# Fitting a helical minibinder to a BON domain protein

The surface this binder covers is mostly one helix and its neighbouring loops, on a BON domain-containing protein from an Acidobacteriota bacterium. Small alanine and valine side chains lie along it, among polar and positively charged ones. All structures and outcomes here are computed, so experiments could tell a different story.

Target sequence: MLKKVGVVICALGVSTLTMTAPASAAPQAKEKTAHAMKKTGEVITDAAITTEVKTQLLAAKGVPGSKINVDTANGVVTLKGTVPTSASRAKAVNIARHSKGVKKVVNHLTIGAGS

Starting binder, 94 residues: SSSEAAKEALKIINDVLDMIVDTLIKIAKKHGDEEGIAKAEEAGKIKDPREKAKALKKIAKELLEKYKDDEDARDQLEEQLIIVNELEMELKSL

Co-folded model of the target and the binder:
């Protein structure tokens, strides 16, 4: 069997400096993040951001949310699709910007009758 | 009808102007800029959307110069300036 020297070192590195929010308290980190979420928003997945942005776009008046594709990578939200007016485009961008966990919005929306 | 479309467009424009106000306040708060916060709050009370957009554009330009070393704030302010310019053009068409 193996001398788990490498395993011990790995465990040591993990245990000592793993006070990353999710590691030592994955469910606890989510609970603590929810507890302090208004302050930090520290751990929000790209999938959760996409869902939140898409949900808000679908609920928003004057924004054809069903015509807007939302992609998120590393907190950067990309909006693609066609909207009827510049005001609708602006609203979509700012909805995404104000969504939790969004670090940056890339606006690839175009103005048109739809597609 | 075109009259109802204009009213709807104006409602959307007003919503976006309010969101611009919120964005400016949030950025100014990040920097502890009480003057910037007060200016944005005052602009948020303007009722005429054309005057409100003009005021917000001025504030965004001022904050952009103040916070140019903050890449995130710079990117957001440039985004809001593009938006406010587009809203001004749409308001002219109404």
């Amino acid at each position: 069997m193996l001398k788990k020297v490498g395993v011990v070192i790995c465990a040591l590195g993990v245990s000592t400096l793993t006070m990353t929010a999710p590691a030592s308290a994955a469910p606890q980190a989510k609970e603590k993040t929810a507890h302090a979420m208004k302050k930090t928003g520290e751990v929000i997945t790209d999938a959760a951001i996409t869902t939140e942005v898409k949900t808000q776009l679908l609920a928003a008046k004057g924004v054809p949310g069903s015509k807007i594709n939302v992609d998120t990578a590393n907190g950067v939200v990309t909006l693609k699709g066609t909207v009827p007016t510049s005001a609708s485009r602006a609203k979509a961008v700012n909805i995404a910007r104000h969504s939790k966990g969004v670090k940056k919005v890339v606006n690839h929306l175009t103005i048109g009758a739809g597609s | 009808s075109s009259s109802e479309a204009a009213k709807e467009a104006l409602k959307i424009i007003n919503d976006v102007l309010d969101m611009i106000v919120d964005t400016l306040i949030k950025i100014a708060k990040k920097h502890g800029d009480e003057e910037g916060i007060a200016k944005a709050e005052e602009a948020g009370k303007i009722k005429d959307p054309r005057e409100k957009a003009k005021a917000l554009k001025k504030i965004a330009k001022e904050l952009l110069e103040k916070y140019k070393d903050d890449e995130d704030a710079r990117d957001q302010l440039e985004e809001q300036l593009i938006i406010v310019n587009e809203l001004e053009m749409e308001l002219k068409s109404l």

The binder presents its first and fourth helices. Its Val16 and Ile83 meet the target's Ala90, while its Asp15, Glu79 and Glu86 form salt bridges with the target's Lys91, Arg97 and Arg89, respectively. Each round modifies the working design, the best so far, and is compared with it.

## Round 1: valine 16 to threonine

Changing valine 16 to threonine sharply decreases predicted affinity. Val16, in the binder's first helix, lies against the target's Ala90 and Lys91, whereas the variant has no reliable placement. Threonine keeps the shape but trades a methyl for a hydroxyl, which probably suits this nonpolar contact poorly. Valine stays.

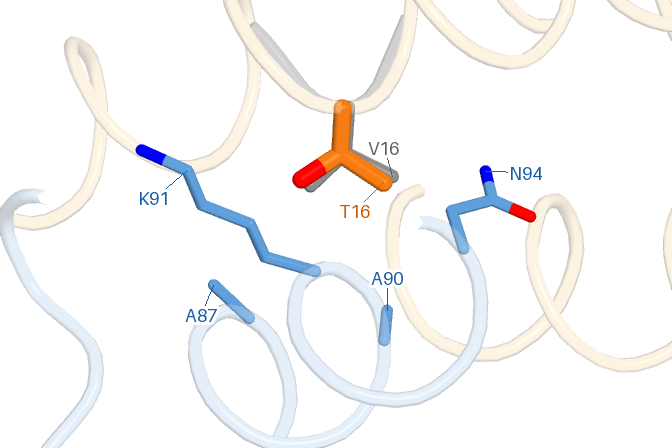
Valine 16 to threonine, with the old side chain gray, the new one orange, and target residues including Ala90 and Lys91 blue. These views use one predicted model apiece and draw its polar contacts as dashes; the discussion ignores those that don't recur across predictions.

## Round 2: methionine 19 to alanine, glutamate 79 to lysine

Methionine 19 to alanine, together with glutamate 79 to lysine, is strongly disfavored by the calculation. No convincing complex emerges. Alanine is probably too short to replace Met19 against the target's Asn94 and Ile95, and lysine puts a positive charge where Glu79 pairs with the target's Arg97. Either could be responsible, and neither is kept.

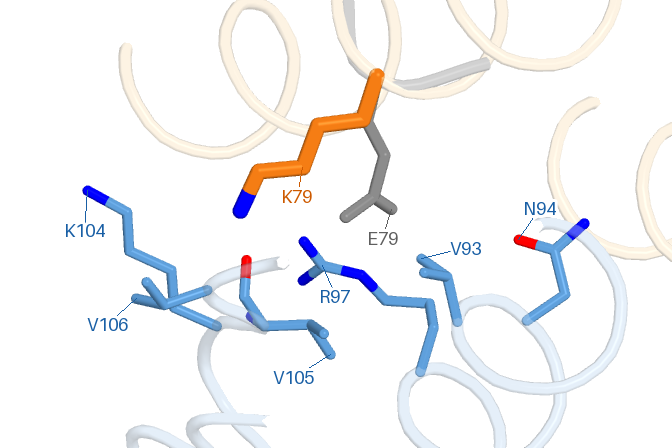
Glutamate 79 to lysine, superimposed on the earlier design near target Val93, Arg97 and Lys104.

## Round 3: alanine 60 to valine, glutamine 80 to asparagine

With alanine 60 to valine and glutamine 80 to asparagine, predicted affinity is much lower. The binder's Gln80 hydrogen-bonds to the target's Asn94, while Ala60, in the third helix, has no consistent target contact. The variant cannot be positioned with confidence, and this pairing does not reveal which substitution is at fault. Both are dropped.

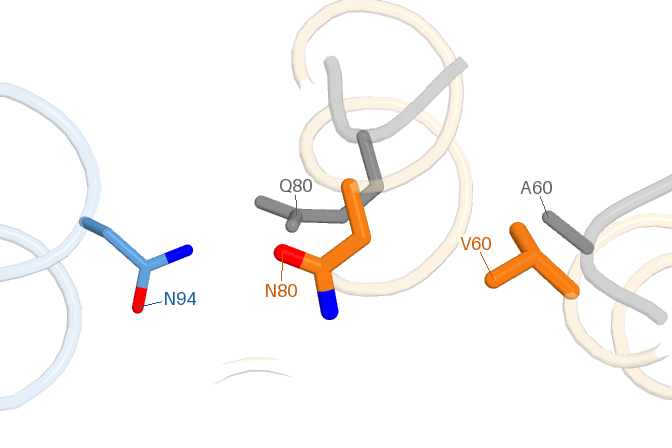
Glutamine 80 to asparagine and alanine 60 to valine, with target Asn94.

## Round 4: isoleucine 83 to phenylalanine

Isoleucine 83 to phenylalanine is predicted to boost binding. Both side chains reach from the fourth helix to the target's Ala90 and Val93, but the broad ring plausibly covers these small residues more fully. The binder's Met19, Thr23 and Glu86 also gain contacts with the target's Lys91, Asn94 and Ser86, respectively, while Glu79 leaves target Val93. Phe83 enters the working design.

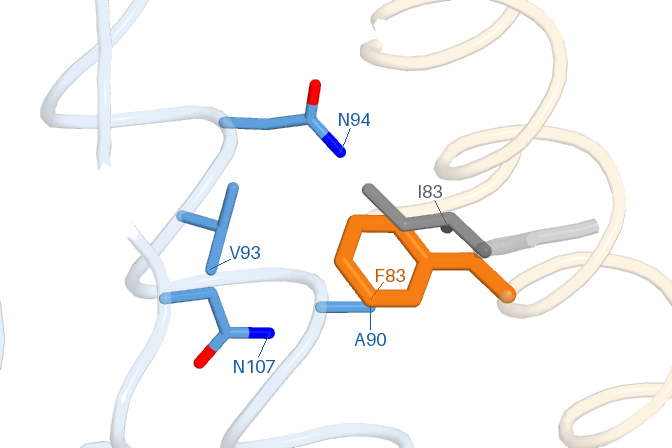
Isoleucine 83 to phenylalanine beside target Ala90, Val93 and Asn94.

## Round 5: glutamate 90 to serine

Predicted affinity falls steeply with glutamate 90 to serine. The binder's Glu90 hydrogen-bonds to the target's Ser86 and to the backbone of Ser86 and Ala87. These residues begin the target helix, where exposed backbone amides welcome a carboxylate. Serine probably lacks the reach and charge for that role, and the binder's placement becomes uncertain. Glutamate is retained.

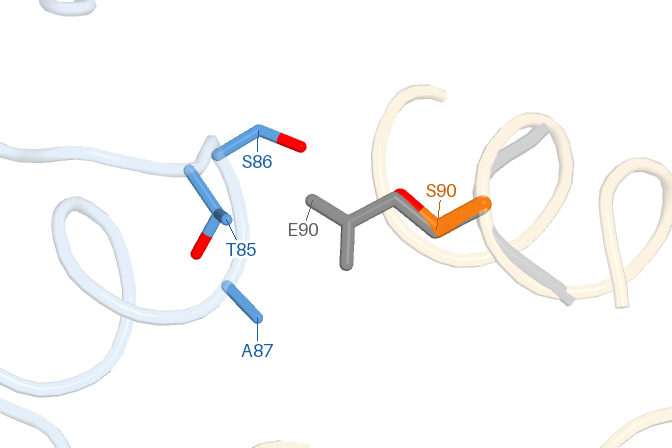
Glutamate 90 to serine, overlaid on the earlier design at target Thr85, Ser86 and Ala87.

## Round 6: aspartate 15 to glutamate, glutamate 90 to phenylalanine

Combining aspartate 15 to glutamate with glutamate 90 to phenylalanine proves far inferior by the score. There is no dependable complex to inspect. Glu15 preserves the charge that pairs with the target's Lys91, whereas Phe90 cannot replace the hydrogen bonds to the target helix. The latter looks more suspect, though the effects are entangled, and the pair is discarded.

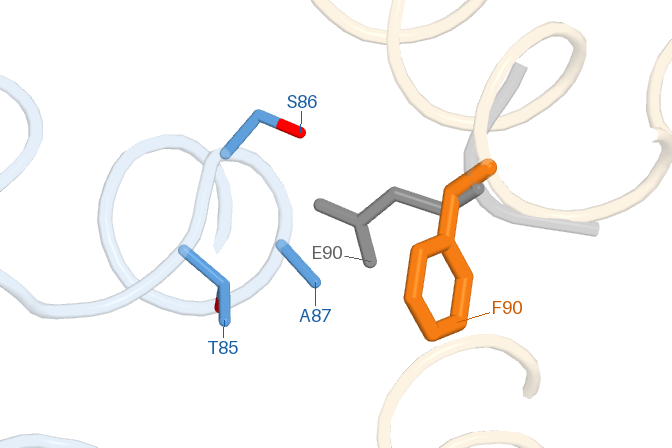
Glutamate 90 to phenylalanine, superimposed on the earlier design near target Ser86 and Ala87.

## Round 7: glutamine 80 to asparagine

On its own, glutamine 80 to asparagine increases predicted affinity, and it is carried forward. The shorter amide keeps the hydrogen bond to the target's Asn94, perhaps with less flexibility to surrender. The binder's Glu79 gains packing against target Arg97, although Thr23 loses its hydrogen bonds to target Asn94 and His98.

The round 3 result may therefore reflect Val60, or the absence of Phe83 at that stage.

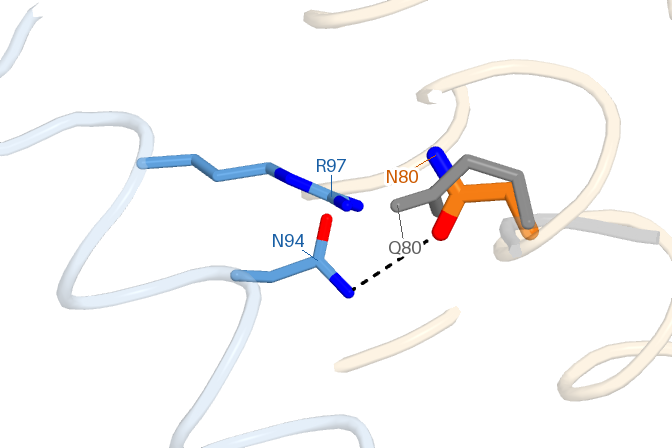
Glutamine 80 to asparagine with target Asn94 and Arg97.

## Round 8: glutamate 90 to phenylalanine

Tested alone, glutamate 90 to phenylalanine is heavily disfavored by the calculation. The ring offers no acceptor for the target's Ser86 hydroxyl or the nearby backbone, and again no trustworthy arrangement appears. With small and large replacements both faring badly, the carboxylate seems to be what matters. Glu90 stays, and the effect of Glu15 remains unknown.

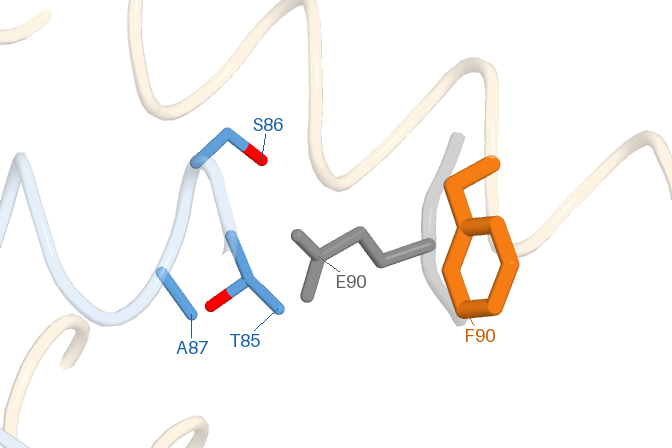
Glutamate 90 to phenylalanine, overlaid on the earlier design beside target Thr85, Ser86 and Ala87.

## Round 9: glutamate 79 to tyrosine

Glutamate 79 to tyrosine is predicted to diminish binding greatly. In the working design, Glu79 rests against the target's Arg97, forms a salt bridge with it, and hydrogen-bonds to target Asn107. Tyrosine can stack on arginine, but the variant finds no secure position, suggesting that a ring cannot stand in for the charge. It is set aside.

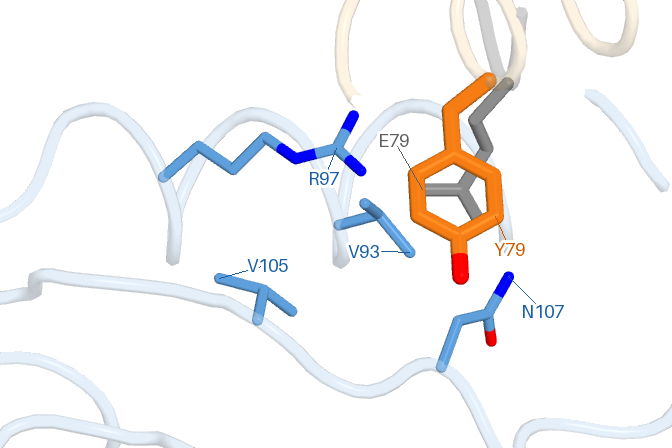
Glutamate 79 to tyrosine, superimposed on the earlier design near target Arg97 and Asn107.

## Round 10: glutamine 76 to isoleucine

Predicted affinity is far lower after glutamine 76 to isoleucine. Gln76 lies along the target's Arg97, but the variant docks differently, with Ile76 against target Thr55. A branched, nonpolar side chain may suit the charged surroundings of the original site poorly, though the old contact alone hardly explains so large an effect. Glutamine remains.

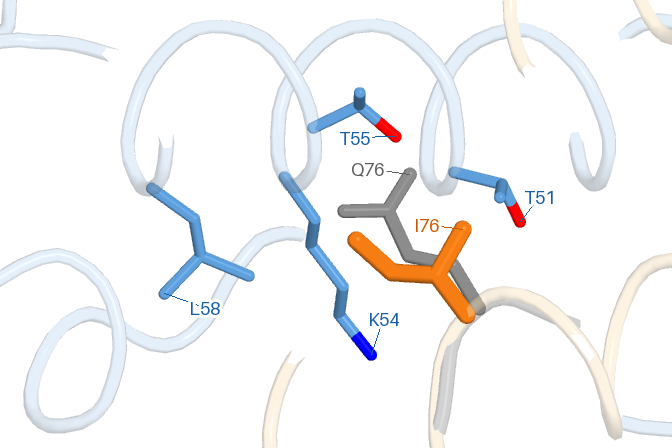
Glutamine 76 to isoleucine, with the binders superimposed near target Lys54, Thr55 and Leu58.

## Round 11: isoleucine 12 to leucine, glutamate 79 to aspartate

Isoleucine 12 to leucine with glutamate 79 to aspartate decreases predicted affinity. The binder's Leu12 keeps the contacts with target Gly62 and Ala87 and adds Ser88 and Lys91. Asp79 preserves the salt bridge to target Arg97 but loses the hydrogen bond to Asn107. Shorter reach at 79 may outweigh the extra packing, but neither substitution is isolated, and neither is adopted.

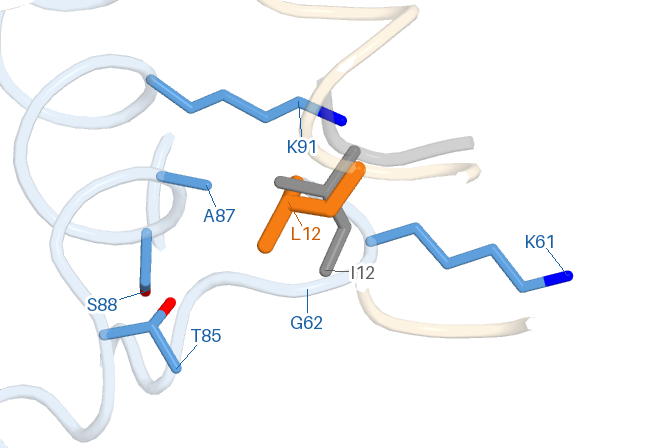
Isoleucine 12 to leucine among target Gly62, Ala87, Ser88 and Lys91.

## Round 12: alanine 9 to leucine, isoleucine 12 to threonine

The calculation favors alanine 9 to leucine combined with isoleucine 12 to threonine. Ala9 has no lasting target contact, whereas Leu9 reaches the target's Thr85, extending the interface along the binder's first helix. Thr12 keeps target Ala87 and exchanges Gly62 for Lys91, and the binder's Glu90 gains packing on target Ser86. The larger and smaller side chains may complement each other, so the credit belongs to the pair. Both join the working design.

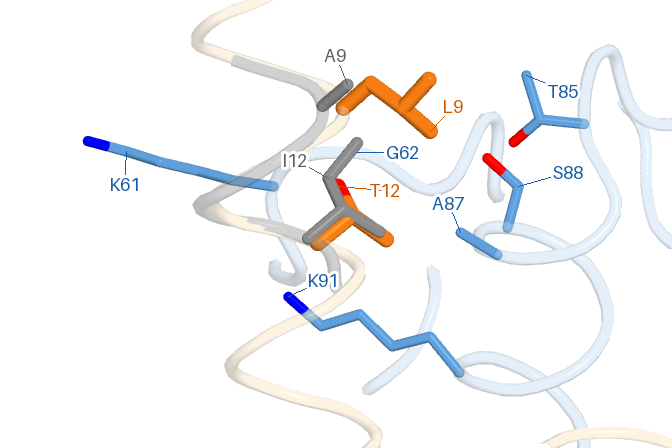
Alanine 9 to leucine and isoleucine 12 to threonine beside target Thr85, Ala87 and Lys91.

## Round 13: glutamate 86 to lysine

Glutamate 86 to lysine brings a large drop in predicted affinity. The binder's Glu86 touches target Ser86 and forms a salt bridge with Arg89, so reversing its charge presumably turns attraction into repulsion. The binder settles differently, with Lys86 only grazing target Val43. The working design keeps glutamate.

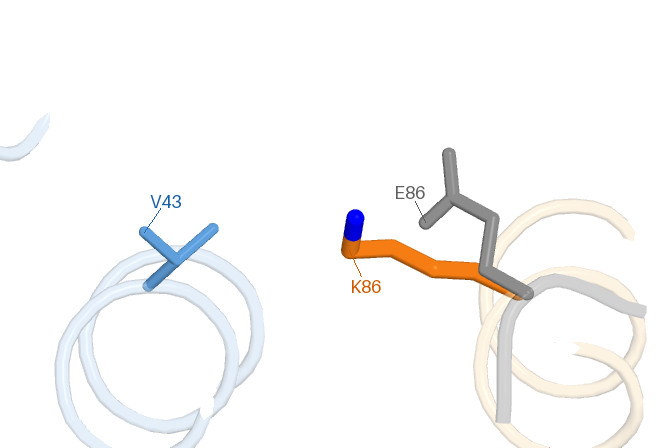
Glutamate 86 to lysine, with the binders superimposed near target Val43.

## Round 14: glutamine 76 to arginine

Glutamine 76 to arginine leaves predicted affinity essentially unchanged. Arg76 still lies against the target's Arg97 despite the like charge, while the binder's Glu79 loses its packing there and its hydrogen bond to target Asn107. Set beside the isoleucine result, this suggests that position 76 accepts long, flexible side chains with polar ends. Without a gain, Gln76 stays.

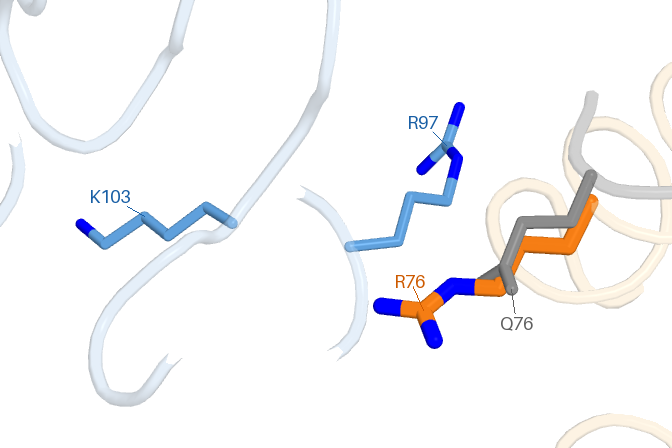
Glutamine 76 to arginine beside target Arg97 and Lys103.

## Round 15: methionine 19 to asparagine, aspartate 75 to phenylalanine

Methionine 19 to asparagine plus aspartate 75 to phenylalanine is markedly inferior by the score. Asn19 still meets the target's Asn94 but loses Ile95. Phe75 rests on target Lys104, which Asp75 only brushes. Meanwhile the binder's Glu79 and Asn80 lose their hydrogen bonds to target Asn107 and Asn94. Lost nonpolar cover at 19 or new bulk at 75 could be the cause, and both are dropped.

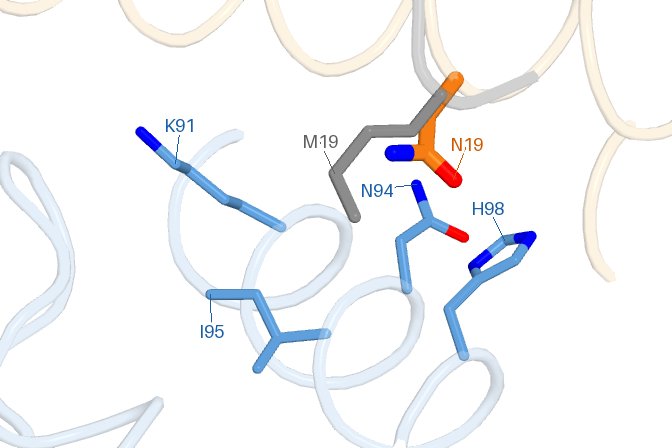
Methionine 19 to asparagine near target Asn94, Ile95 and His98.

## Round 16: glutamate 79 to methionine

Substituting glutamate 79 to methionine greatly lowers predicted affinity. Methionine has similar length but cannot form the salt bridge with the target's Arg97. The binder shifts, placing Met79 against target Thr51, Lys54 and Thr55. As with tyrosine, losing the negative charge is the likely problem, so Glu79 remains.

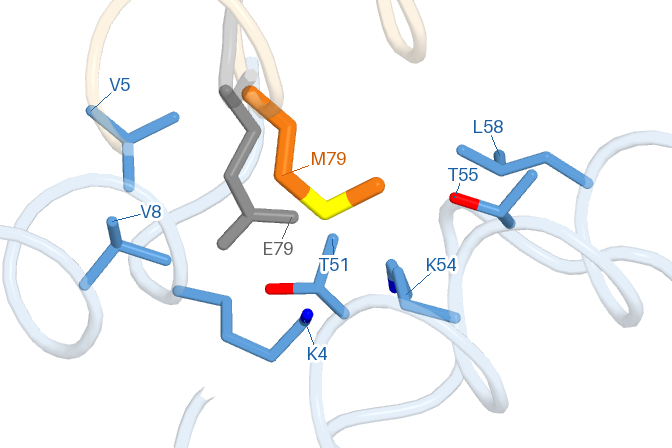
Glutamate 79 to methionine, with the binders superimposed near target Thr51, Lys54 and Thr55.

## Round 17: threonine 12 to glycine, lysine 26 to valine

Together, threonine 12 to glycine and lysine 26 to valine are predicted to diminish binding severely. Glycine removes the side chain facing the target's Ala87 and Lys91 and may loosen the binder's helix. Lys26 only skims target His98, making it the less obvious suspect. The variant docks differently, with Val26 on target Thr55, and is not kept.

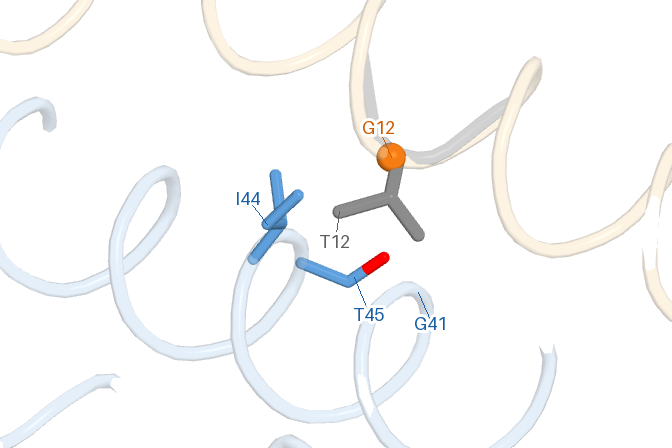
Threonine 12 to glycine, with the binders superimposed near target Gly41, Ile44 and Thr45.

## Round 18: valine 16 to asparagine, leucine 87 to tryptophan

For valine 16 to asparagine with leucine 87 to tryptophan, predicted affinity is much lower. No credible placement is found. Asn16 brings polarity to the target's Ala90 and Lys91, echoing round 1, and tryptophan may be too bulky where the binder's Leu87 meets target Ala87. Their contributions cannot be separated, and both original residues stay.

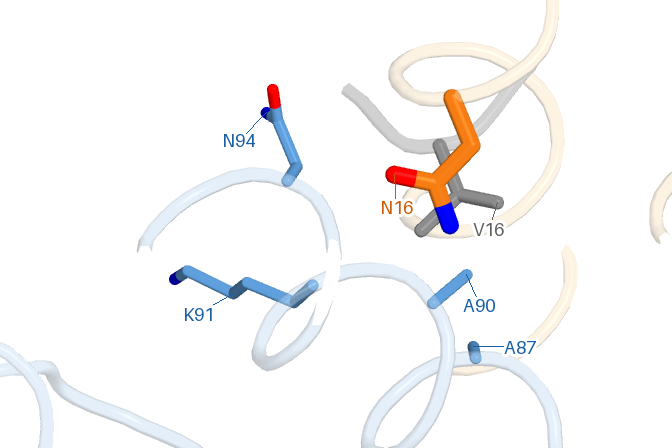
Valine 16 to asparagine beside target Ala87, Ala90 and Lys91.

## Round 19: phenylalanine 83 to leucine, glutamate 86 to glutamine

The calculation strongly disfavors phenylalanine 83 to leucine paired with glutamate 86 to glutamine. Leucine removes the ring over the target's Ala90 and Val93, and glutamine removes the charge facing its Arg89. Either loss might explain why the binder relocates, with Leu83 on target Ala48. Neither substitution is carried forward.

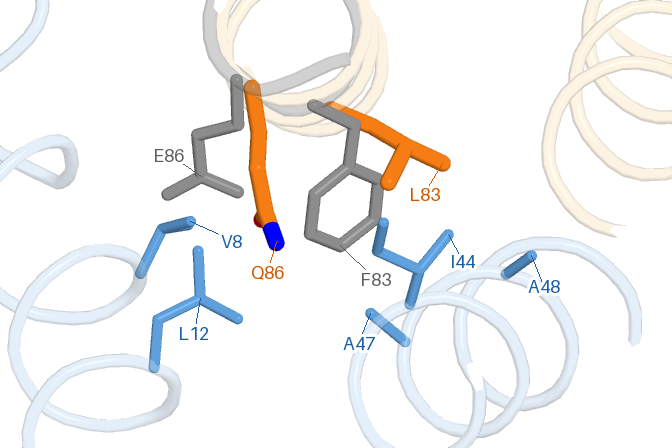
Phenylalanine 83 to leucine and glutamate 86 to glutamine, with the binders superimposed near target Leu12, Ile44 and Ala48.

## The resulting design

The best design overall comes from round 12 and carries Leu9, Thr12, Asn80 and Phe83. It is far superior to the start by the score, and its interface is modelled with confidence.

Final binder: SSSEAAKELLKTINDVLDMIVDTLIKIAKKHGDEEGIAKAEEAGKIKDPREKAKALKKIAKELLEKYKDDEDARDQLEENLIFVNELEMELKSL

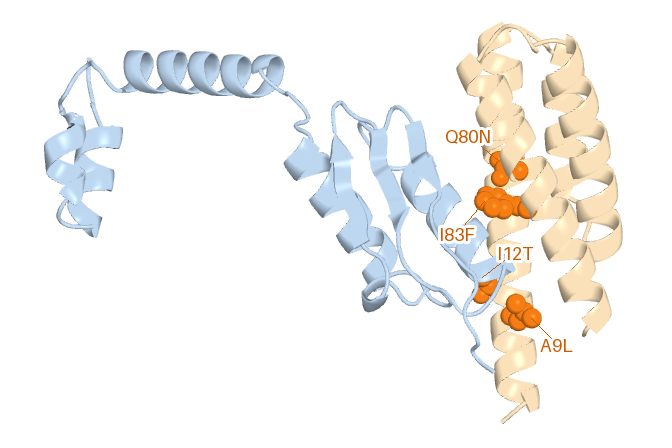
The final complex, with the target pale blue, the binder pale orange, and side chains that differ from the start as orange spheres.

## What this target wants

The predictions favor a nonpolar centre. The binder's Val16 and Phe83 cover the target's Ala90, with the ring extending to Val93. Met19 and Leu87 meet target Ile95 and Ala87, though both were changed only in pairs. Leu9 and Thr12 are favored together, beside target Thr85, Ala87 and Lys91.

Around that centre, the predictions favor well-placed acids: binder Glu79 at target Arg97, Glu86 at Arg89, and Glu90 at the start of the target helix. Binder Asp15 pairs with target Lys91, although its importance is never tested alone. Position 80 does better with asparagine facing target Asn94, at least alongside Phe83, and position 76 accepts glutamine or arginine.

The calculations argue against polarity at binder position 16, isoleucine at 76, and loss of the negative charge at 79, 86 or 90.